# Mutating a nanobody against a DUF6265 protein

The target is a DUF6265 domain-containing protein from Bacteroidota.

Target sequence: MMKSRIPLAMLVWATACSAPTPPPRTDPAPELPAVADPLALHRGLLGDWVDRSSPRFTCFEHWSAQGDSMLNGFGYVLAKNDTVFVENLRIEAINGAVVYSARINSQNGGQWVPFTALPGGPDSLVYENPGHDFPQCITYVRDSTGGWEVTTTGNENGTERLERFHFVRL

Starting nanobody, numbered sequentially like the target: QVQLVESGGGLVQAGGSLRLSCAASGIISKRYIMAWYRQDPGKQRALVARIYIDGSTKYDDSVKGRFTISRDNAKNTVHLQMNSLKPEDTAVYYCNADGLRSDEEYWGQGTQVTVSS

The two are predicted to dock like this:
């Protein structure tokens, strides 16, 4: 787990959608279903998560299952005595791919922005949209406490940007 | 590193209008919260208007209906349209940019607004 201490410049732009290797698990790996669950690797996201690592804001993220083919979520940020950001989230199995979608009412015409899941494992989830203005890459990496280190990365109008979240289970 | 530069302040008669502008020397991400604050002599800075990441706005009660905050991400600017100005609006006005999730906050140098009776 070469975490937040890795210099940003070393990883920023040639490997924007590559996730750090998660720490080894100490419990036996769960037995995955043989074939039928296209979302199995993503179900570690289910539940309620909070990031209180900053004195200036608190982030929340929620995920719940909707049948076998979709996860529904939302995220929000509290800061400056207000709710300053709300985002609707969705993970779906579509045509043999897994698609993570996000929607912010006042951005992108209120449209869902899709990110295609890259191959990975239950502890390292990577979603990309190279055509989006920011972010182009969203990663969820499981930490040793069972929480998620989440990053959003990309190039915004010629400037490399990164946002980090340190989610723990509520 | 972002530097913020305010302009558009000055002396104006009560009932008049001014348009404050804030230009960033670097690219301000559309994911920053932008705001205008004011500072009266001997007092702390106070929020006047804020525009959030999702485009929603918040105003101090004393300026609602008279002031409008807006942003132009293409021009990397934020504005405060100040209408129906009152002598009580006299203050130094500061632009603020807050990255929140990137843990960055920037302030401009301030611009004086003086409203004469």
């Amino acid at each position: 787990m070469m975490k937040s201490r890795i210099p940003l410049a070393m990883l920023v732009w040639a490997t924007a959608c590559s996730a750090p290797t998660p720490p080894p698990r100490t419990d036996p790996a769960p037995e995955l279903p043989a074939v039928a669950d296209p979302l199995a690797l993503h179900r570690g996201l289910l539940g309620d998560w909070v990031d209180r690592s900053s004195p200036r804001f608190t982030c929340f993220e929620h995920w719940s299952a909707q049948g076998d083919s979709m996860l529904n979520g939302f995220g929000y940020v509290l800061a400056k005595n207000d709710t300053v950001f709300v985002e609707n989230l969705r993970i779906e199995a579509i045509n043999g791919a897994v698609v993570y979608s996000a929607r912010i009412n006042s951005q992108n015409g209120g449209q869902w922005v899709p990110f295609t899941a890259l191959p990975g494992g239950p502890d390292s989830l990577v979603y990309e949209n190279p055509g989006h203005d920011f972010p182009q890459c969203i990663t969820y990496v499981r930490d040793s406490t069972g929480g998620w280190e989440v990053t959003t990365t990309g190039n915004e109008n010629g400037t490399e940007r990164l946002e980090r979240f340190h989610f723990v289970r509520l | 590193q972002v530097q913020l530069v305010e302009s558009g302040g000055g002396l104006v008669q009560a009932g008049g209008s001014l348009r404050l502008s804030c230009a960033a020397s670097g690219i301000i991400s559309k994911r920053y919260i932008m705001a205008w604050y004011r500072q009266d002599p001997g007092k702390q800075r106070a929020l006047v208007a804020r525009i959030y990441i999702d485009g929603s706005t918040k105003y101090d009660d004393s300026v609602k209906g008279r002031f409008t905050i807006s942003r132009d991400n293409a021009k990397n600017t934020v504005h405060l349209q100040m209408n129906s100005l009152k002598p009580e609006d006299t203050a130094v006005y500061y632009c603020n940019a807050d990255g929140l999730r990137s843990d960055e906050e920037y302030w401009g140098q301030g611009t004086q607004v003086t409203v004469s009776s």

All structures and outcomes here are computed rather than measured, and real binding may differ.

## 1. I53M and K58W

Both mutations fall in CDR2 of the starting binder, which has no reliable modelled pose. Carrying them, the binder is predicted to bind less well. Its placement stays uncertain, so contacts cannot say why.

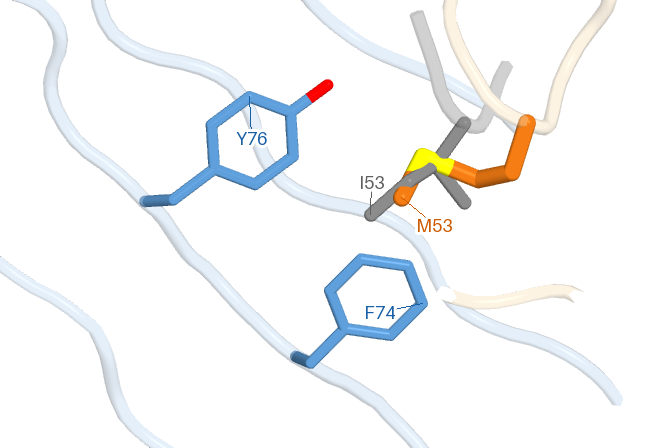
I53M near target F74 and Y76, with the old binder overlaid on the new pose (old side chain gray, new orange, target residues blue). Here and below, any dashes link polar atoms that lie close in one sampled model; the description keeps to bonds found in a majority of the models.

## 2. E104Y

This replaces a CDR3 glutamate, which has no assignable contacts, with tyrosine. E104Y vs. the incumbent, still the starting design: predicted weaker. Again, there is no trustworthy pose to interpret.

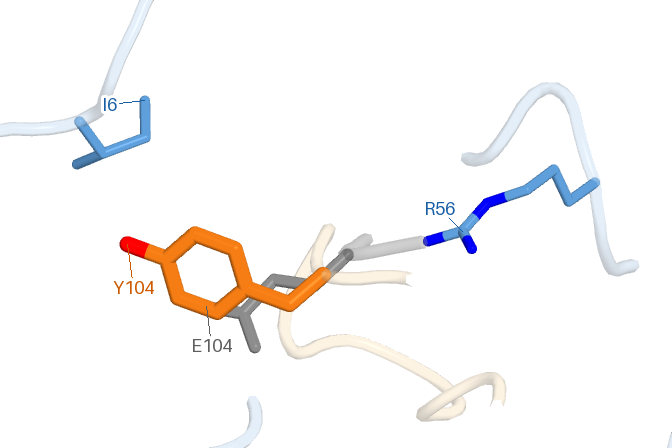
E104Y with target I6 and R56.

## 3. R101I

Another CDR3 residue without known partners, R101, becomes isoleucine. With R101I in place, the binder is predicted to far outperform the incumbent, and takes over.

A credible pose emerges, with I101 nestled against target F57, F85, E163 and F165. This largely aromatic patch probably suits a compact hydrophobic side chain better than a long, charged one.

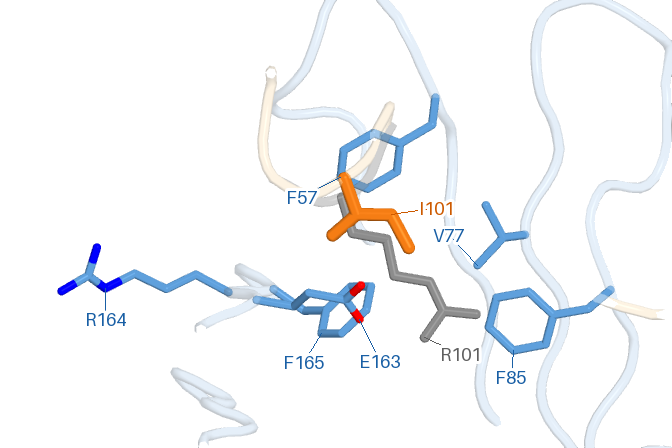
R101I with target F57, F85, E163 and F165.

## 4. K58Y

In CDR2, K58 forms a salt bridge with target D82. Carrying K58Y, the binder has lower predicted affinity than the incumbent.

The tyrosine finds no lasting partner. Losing the charge pair is the likely cost, despite a new hydrogen bond from the binder's I27 backbone to target R161.

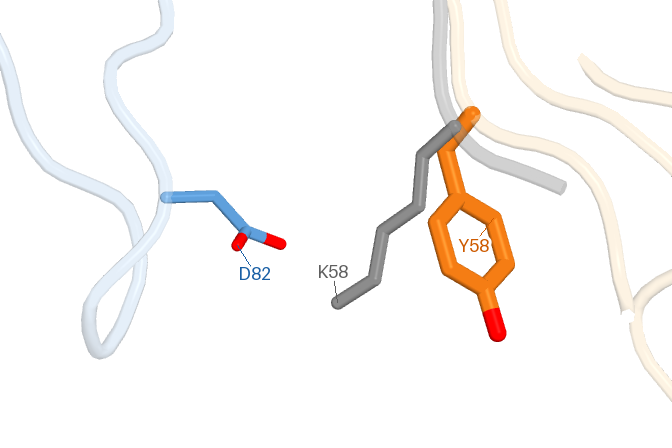
K58Y with target D82.

## 5. S29Y and R31H

In CDR1, S29 hydrogen-bonds to target E156 and touches R161, while R31 lies against target F85 and F134 and forms a salt bridge with E163. This pair vs. the incumbent: predicted much weaker.

Y29 makes no steady contact. H31 keeps target F134 and bonds to R161 through its backbone, but loses F85 and E163. Histidine, shorter and mostly neutral, plausibly cannot replace arginine, though the two mutations' effects cannot be separated.

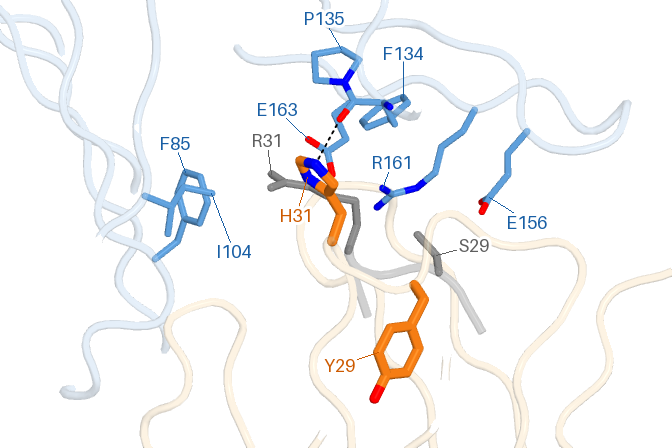
S29Y and R31H with target F85, F134, E156, R161 and E163.

## 6. S29F and L100I

S29, the partner of target E156 and R161, now becomes phenylalanine. In CDR3, L100 touches target R56, F57, A79 and V84. With S29F and L100I in place, the binder is predicted to outperform the incumbent, and both carry forward.

F29 has no stable contact, and I100 retains only target R56 and A79. However, the binder's I28 now settles against target F134, E156 and R161. That repacking may explain the gain, but neither mutation can be credited alone.

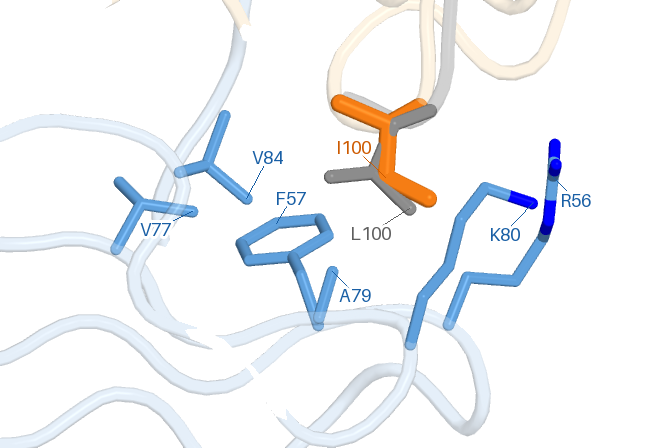
L100I with target R56, F57, A79 and V84.

## 7. D98T and S102T

In CDR3, D98 forms salt bridges with target R56 and K80, and S102 hydrogen-bonds to target R161. Carrying threonine at both positions, the binder is severely impaired in predicted binding.

The model can no longer place it reliably. Removing an acid between two basic residues is a plausible cause, though branching at 102 could contribute.

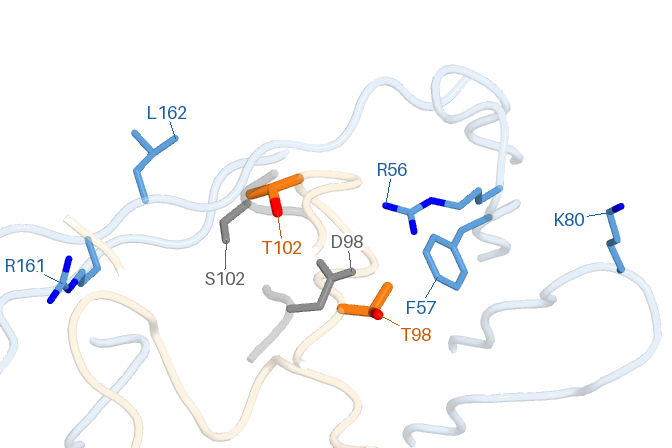
D98T and S102T with target R56, K80 and R161.

## 8. K30N and G99R

CDR1's K30 forms a salt bridge with target D133, and both packs and hydrogen-bonds with Q107 and F134. CDR3's G99 bonds through its backbone to target R161. K30N with G99R vs. the incumbent: far weaker in the model.

The pose shifts and N30 disengages. R99 pairs with target E156 and E163 but brings positive charge close to R161. The lost lysine contacts, the repulsion, or both may be responsible.

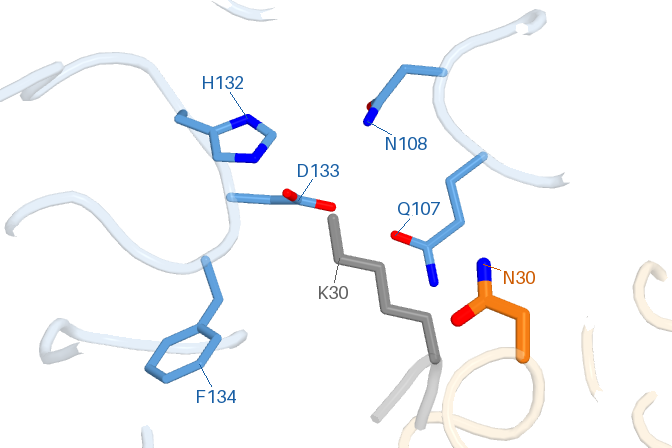
K30N with target Q107, D133 and F134.

## 9. D54G

CDR2's D54 rests against target V84 and F85, and its backbone hydrogen-bonds to S106 and the V84 backbone. With D54G in place, the binder is expected to outperform the incumbent, and replaces it.

Glycine gives up the packing but keeps the backbone bonds. It may ease the loop's geometry, or avoid holding a charge against a greasy surface.

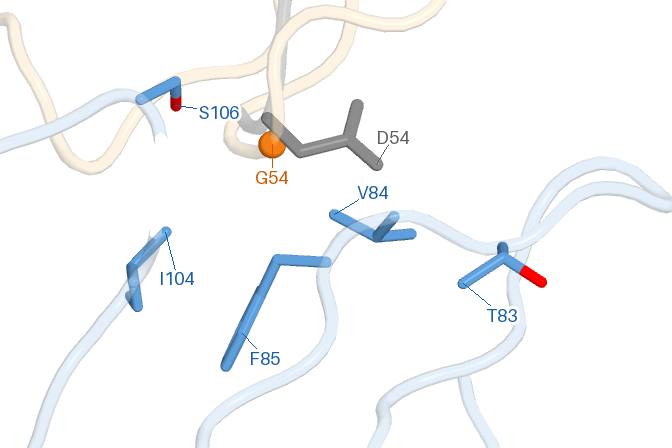
D54G with target V84, F85 and S106.

## 10. I33M and I53Y

CDR1's I33 touches target K80 and V84. CDR2's I53 sits against target V84 and F85, with a backbone hydrogen bond to V84. Carrying both mutations, the binder is predicted to bind far less well than the incumbent.

M33 loses target V84. Y53 keeps the packing but loses the backbone bond, and the binder's I101 parts from target F85. The longer side chains may disturb a close fit, though neither is isolated here.

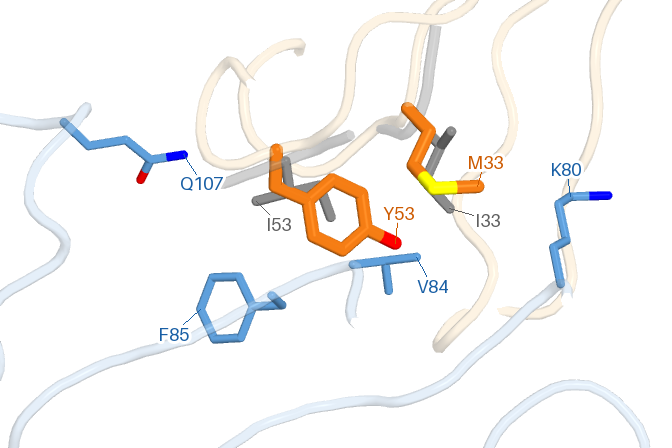
I33M and I53Y with target K80, V84 and F85.

## 11. S102G

This removes the CDR3 hydroxyl that hydrogen-bonds to target R161. S102G vs. the incumbent: predicted much weaker.

Glycine makes no lasting contact, and the binder's R31 also loses its backbone bond to target R161. The serine probably helps hold that arginine in place, and glycine may loosen the loop too.

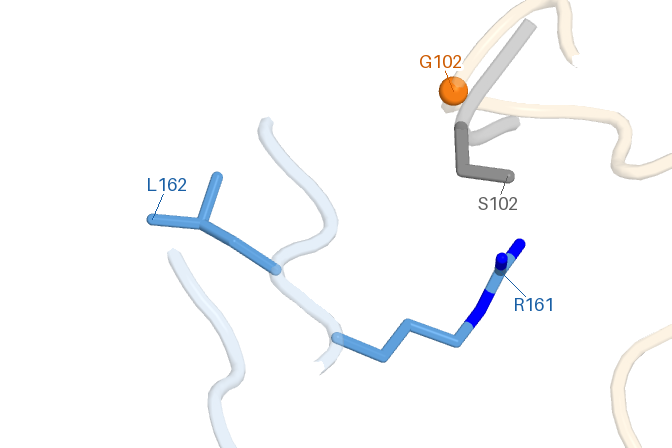
S102G with target R161 and L162.

## 12. I101W

I101 occupies the patch formed by target F57, F85, E163 and F165. With I101W in place, the binder falls far short of the incumbent in predicted binding.

Tryptophan keeps those partners and adds target V77, but the binder's I33 and R50 lose touch with target K80. The large ring may fit only at the expense of packing elsewhere.

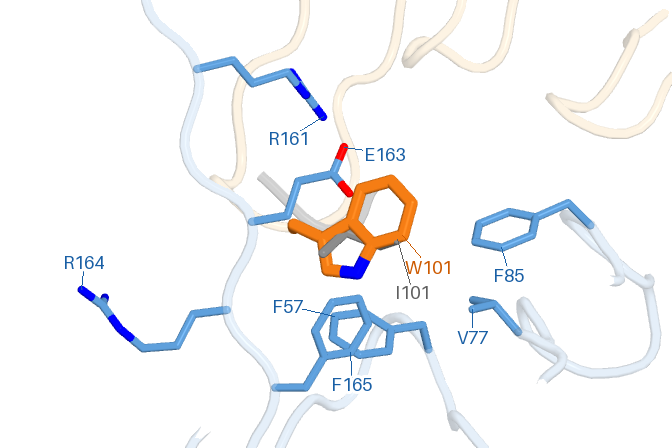
I101W with target F57, V77, F85, E163 and F165.

## 13. G54P

G54 engages target V84 and S106 through its backbone alone. Carrying G54P, the binder suffers a large drop in predicted affinity.

Proline leans on target V84 and F85, but the hydrogen bonds vanish. It has no amide hydrogen to donate and restricts the backbone, either of which could spoil pairing with the target strand.

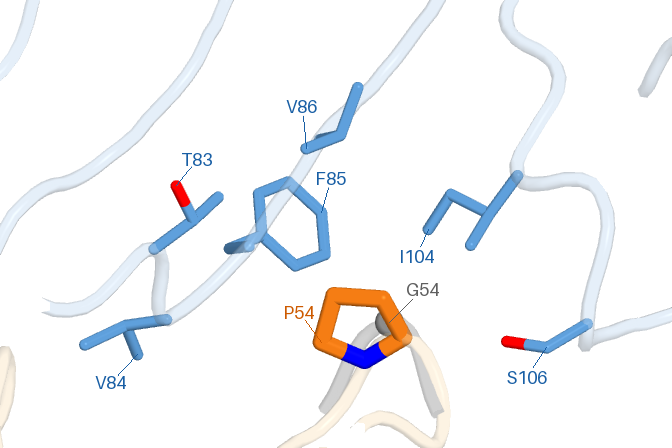
G54P with target V84, F85 and S106.

## 14. S56N and G99N

CDR2's S56 only grazes target T83, while CDR3's G99 has its backbone bond to target R161. The double asparagine mutant vs. the incumbent: predicted roughly equivalent, so the incumbent stays.

N56 hydrogen-bonds to the target's T83 backbone, and N99 trades target R161 for E163. The binder's R31 loses its backbone bond to target R161, so gains and losses may simply cancel.

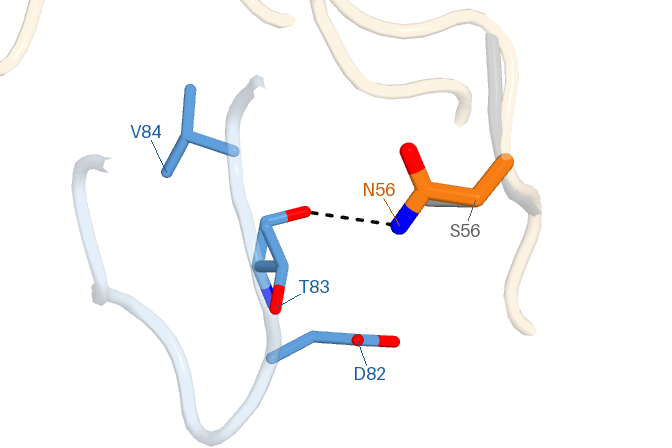
S56N with target D82, T83 and V84.

## 15. D98W and D103L

Both CDR3 aspartates form salt bridges with target R56, and D98 also pairs with target K80. With D98W and D103L in place, the binder is predicted to underperform the incumbent by a wide margin.

No dependable pose remains. As in mutant 7, this suggests that the basic patch needs acidic partners, although D98 is never changed alone.

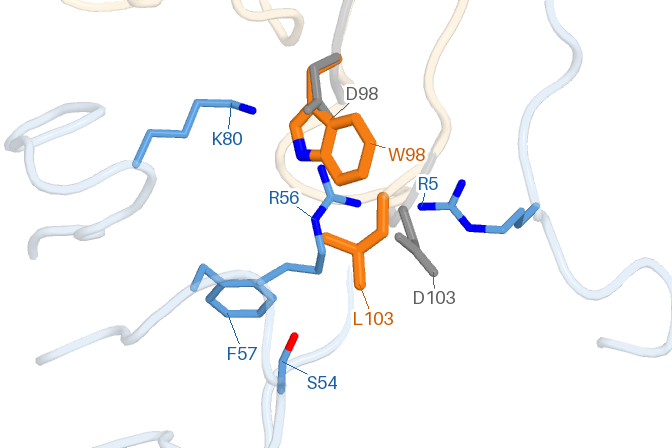
D98W and D103L near target R56 and K80, with the mutant overlaid on the earlier design's pose.

## 16. I101R

This restores the original arginine where isoleucine meets target F57, F85, E163 and F165. Carrying I101R, the binder is predicted to bind less well than the incumbent.

Arginine reaches a salt bridge with target D51, touches C59 and bonds to the R164 backbone. It keeps E163 and F165 but leaves F57 and F85, and the polar gains apparently cannot repay that hydrophobic loss.

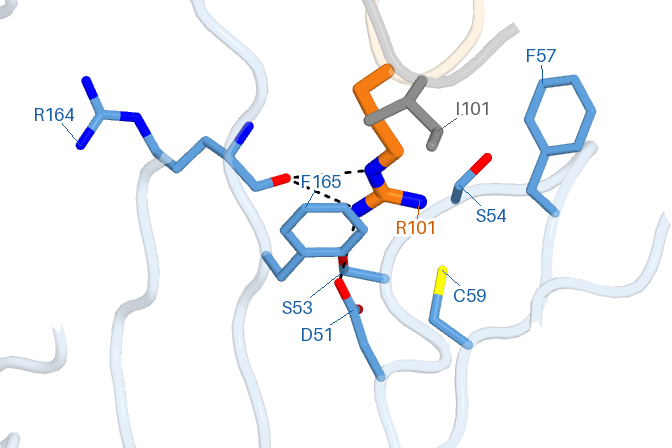
I101R with target D51, F57, C59, R164 and F165.

## 17. G54L and D103N

G54 supplies backbone bonds to target V84 and S106, and D103 a salt bridge to target R56. This pair vs. the incumbent: much weaker predicted binding.

L54 packs against target V84, F85 and V86, but its backbone bonds disappear, as does that of the binder's I53. N103 keeps a hydrogen bond to target R56 without the charge pairing. Either change could be costly, and the first echoes G54P.

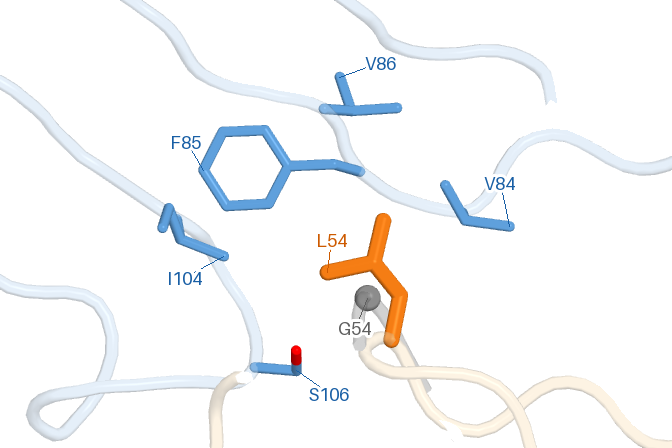
G54L with target V84, F85, V86 and S106.

## 18. I101F

Phenylalanine replaces the isoleucine that touches target F57, F85, E163 and F165. With I101F in place, the binder lags far behind the incumbent in predicted affinity.

The pose shifts and F101 loses target F57. Together with I101W, this suggests that shape matters here as well as hydrophobicity.

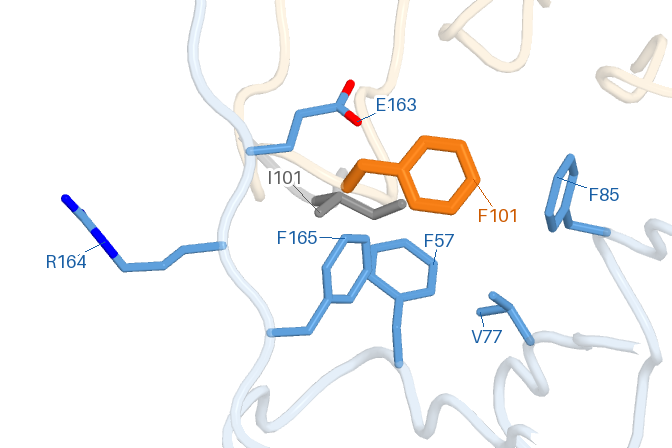
I101F with target F57, F85, E163 and F165.

## What this target wants

The best design is mutant 9, which carries S29F, D54G, L100I and R101I. It has a confidently modelled interface and is predicted to bind far better than the start.

Final sequence: QVQLVESGGGLVQAGGSLRLSCAASGIIFKRYIMAWYRQDPGKQRALVARIYIGGSTKYDDSVKGRFTISRDNAKNTVHLQMNSLKPEDTAVYYCNADGIISDEEYWGQGTQVTVSS

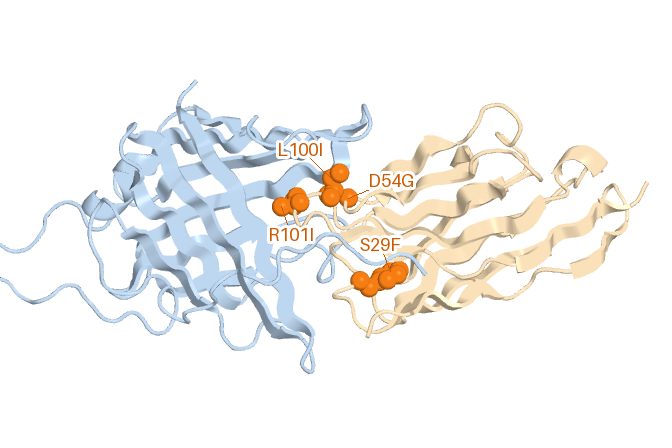
The final complex, with the target pale blue, the binder pale orange and side chains that differ from the start as orange spheres.

In CDR3, the predictions favor isoleucine at 101, against target F57, F85 and F165, over arginine or aromatic rings. They favor serine at 102 for target R161 and, on evidence from double mutants only, aspartates at 98 and 103 for the basic patch of target R56 and K80.

In CDR2, they favor glycine at 54, which preserves backbone pairing with target V84, and lysine at 58 opposite target D82. Isoleucine at 53, like CDR1's I33, appears to suit the surface around target V84.

In CDR1, the favored design packs I28 against target F134, and pairs K30 and R31 with target D133 and E163, though none of these is tested alone.

The predictions argue against neutralizing these charge pairs, and against adding bulk that gains local packing while disrupting backbone hydrogen bonds or neighboring contacts.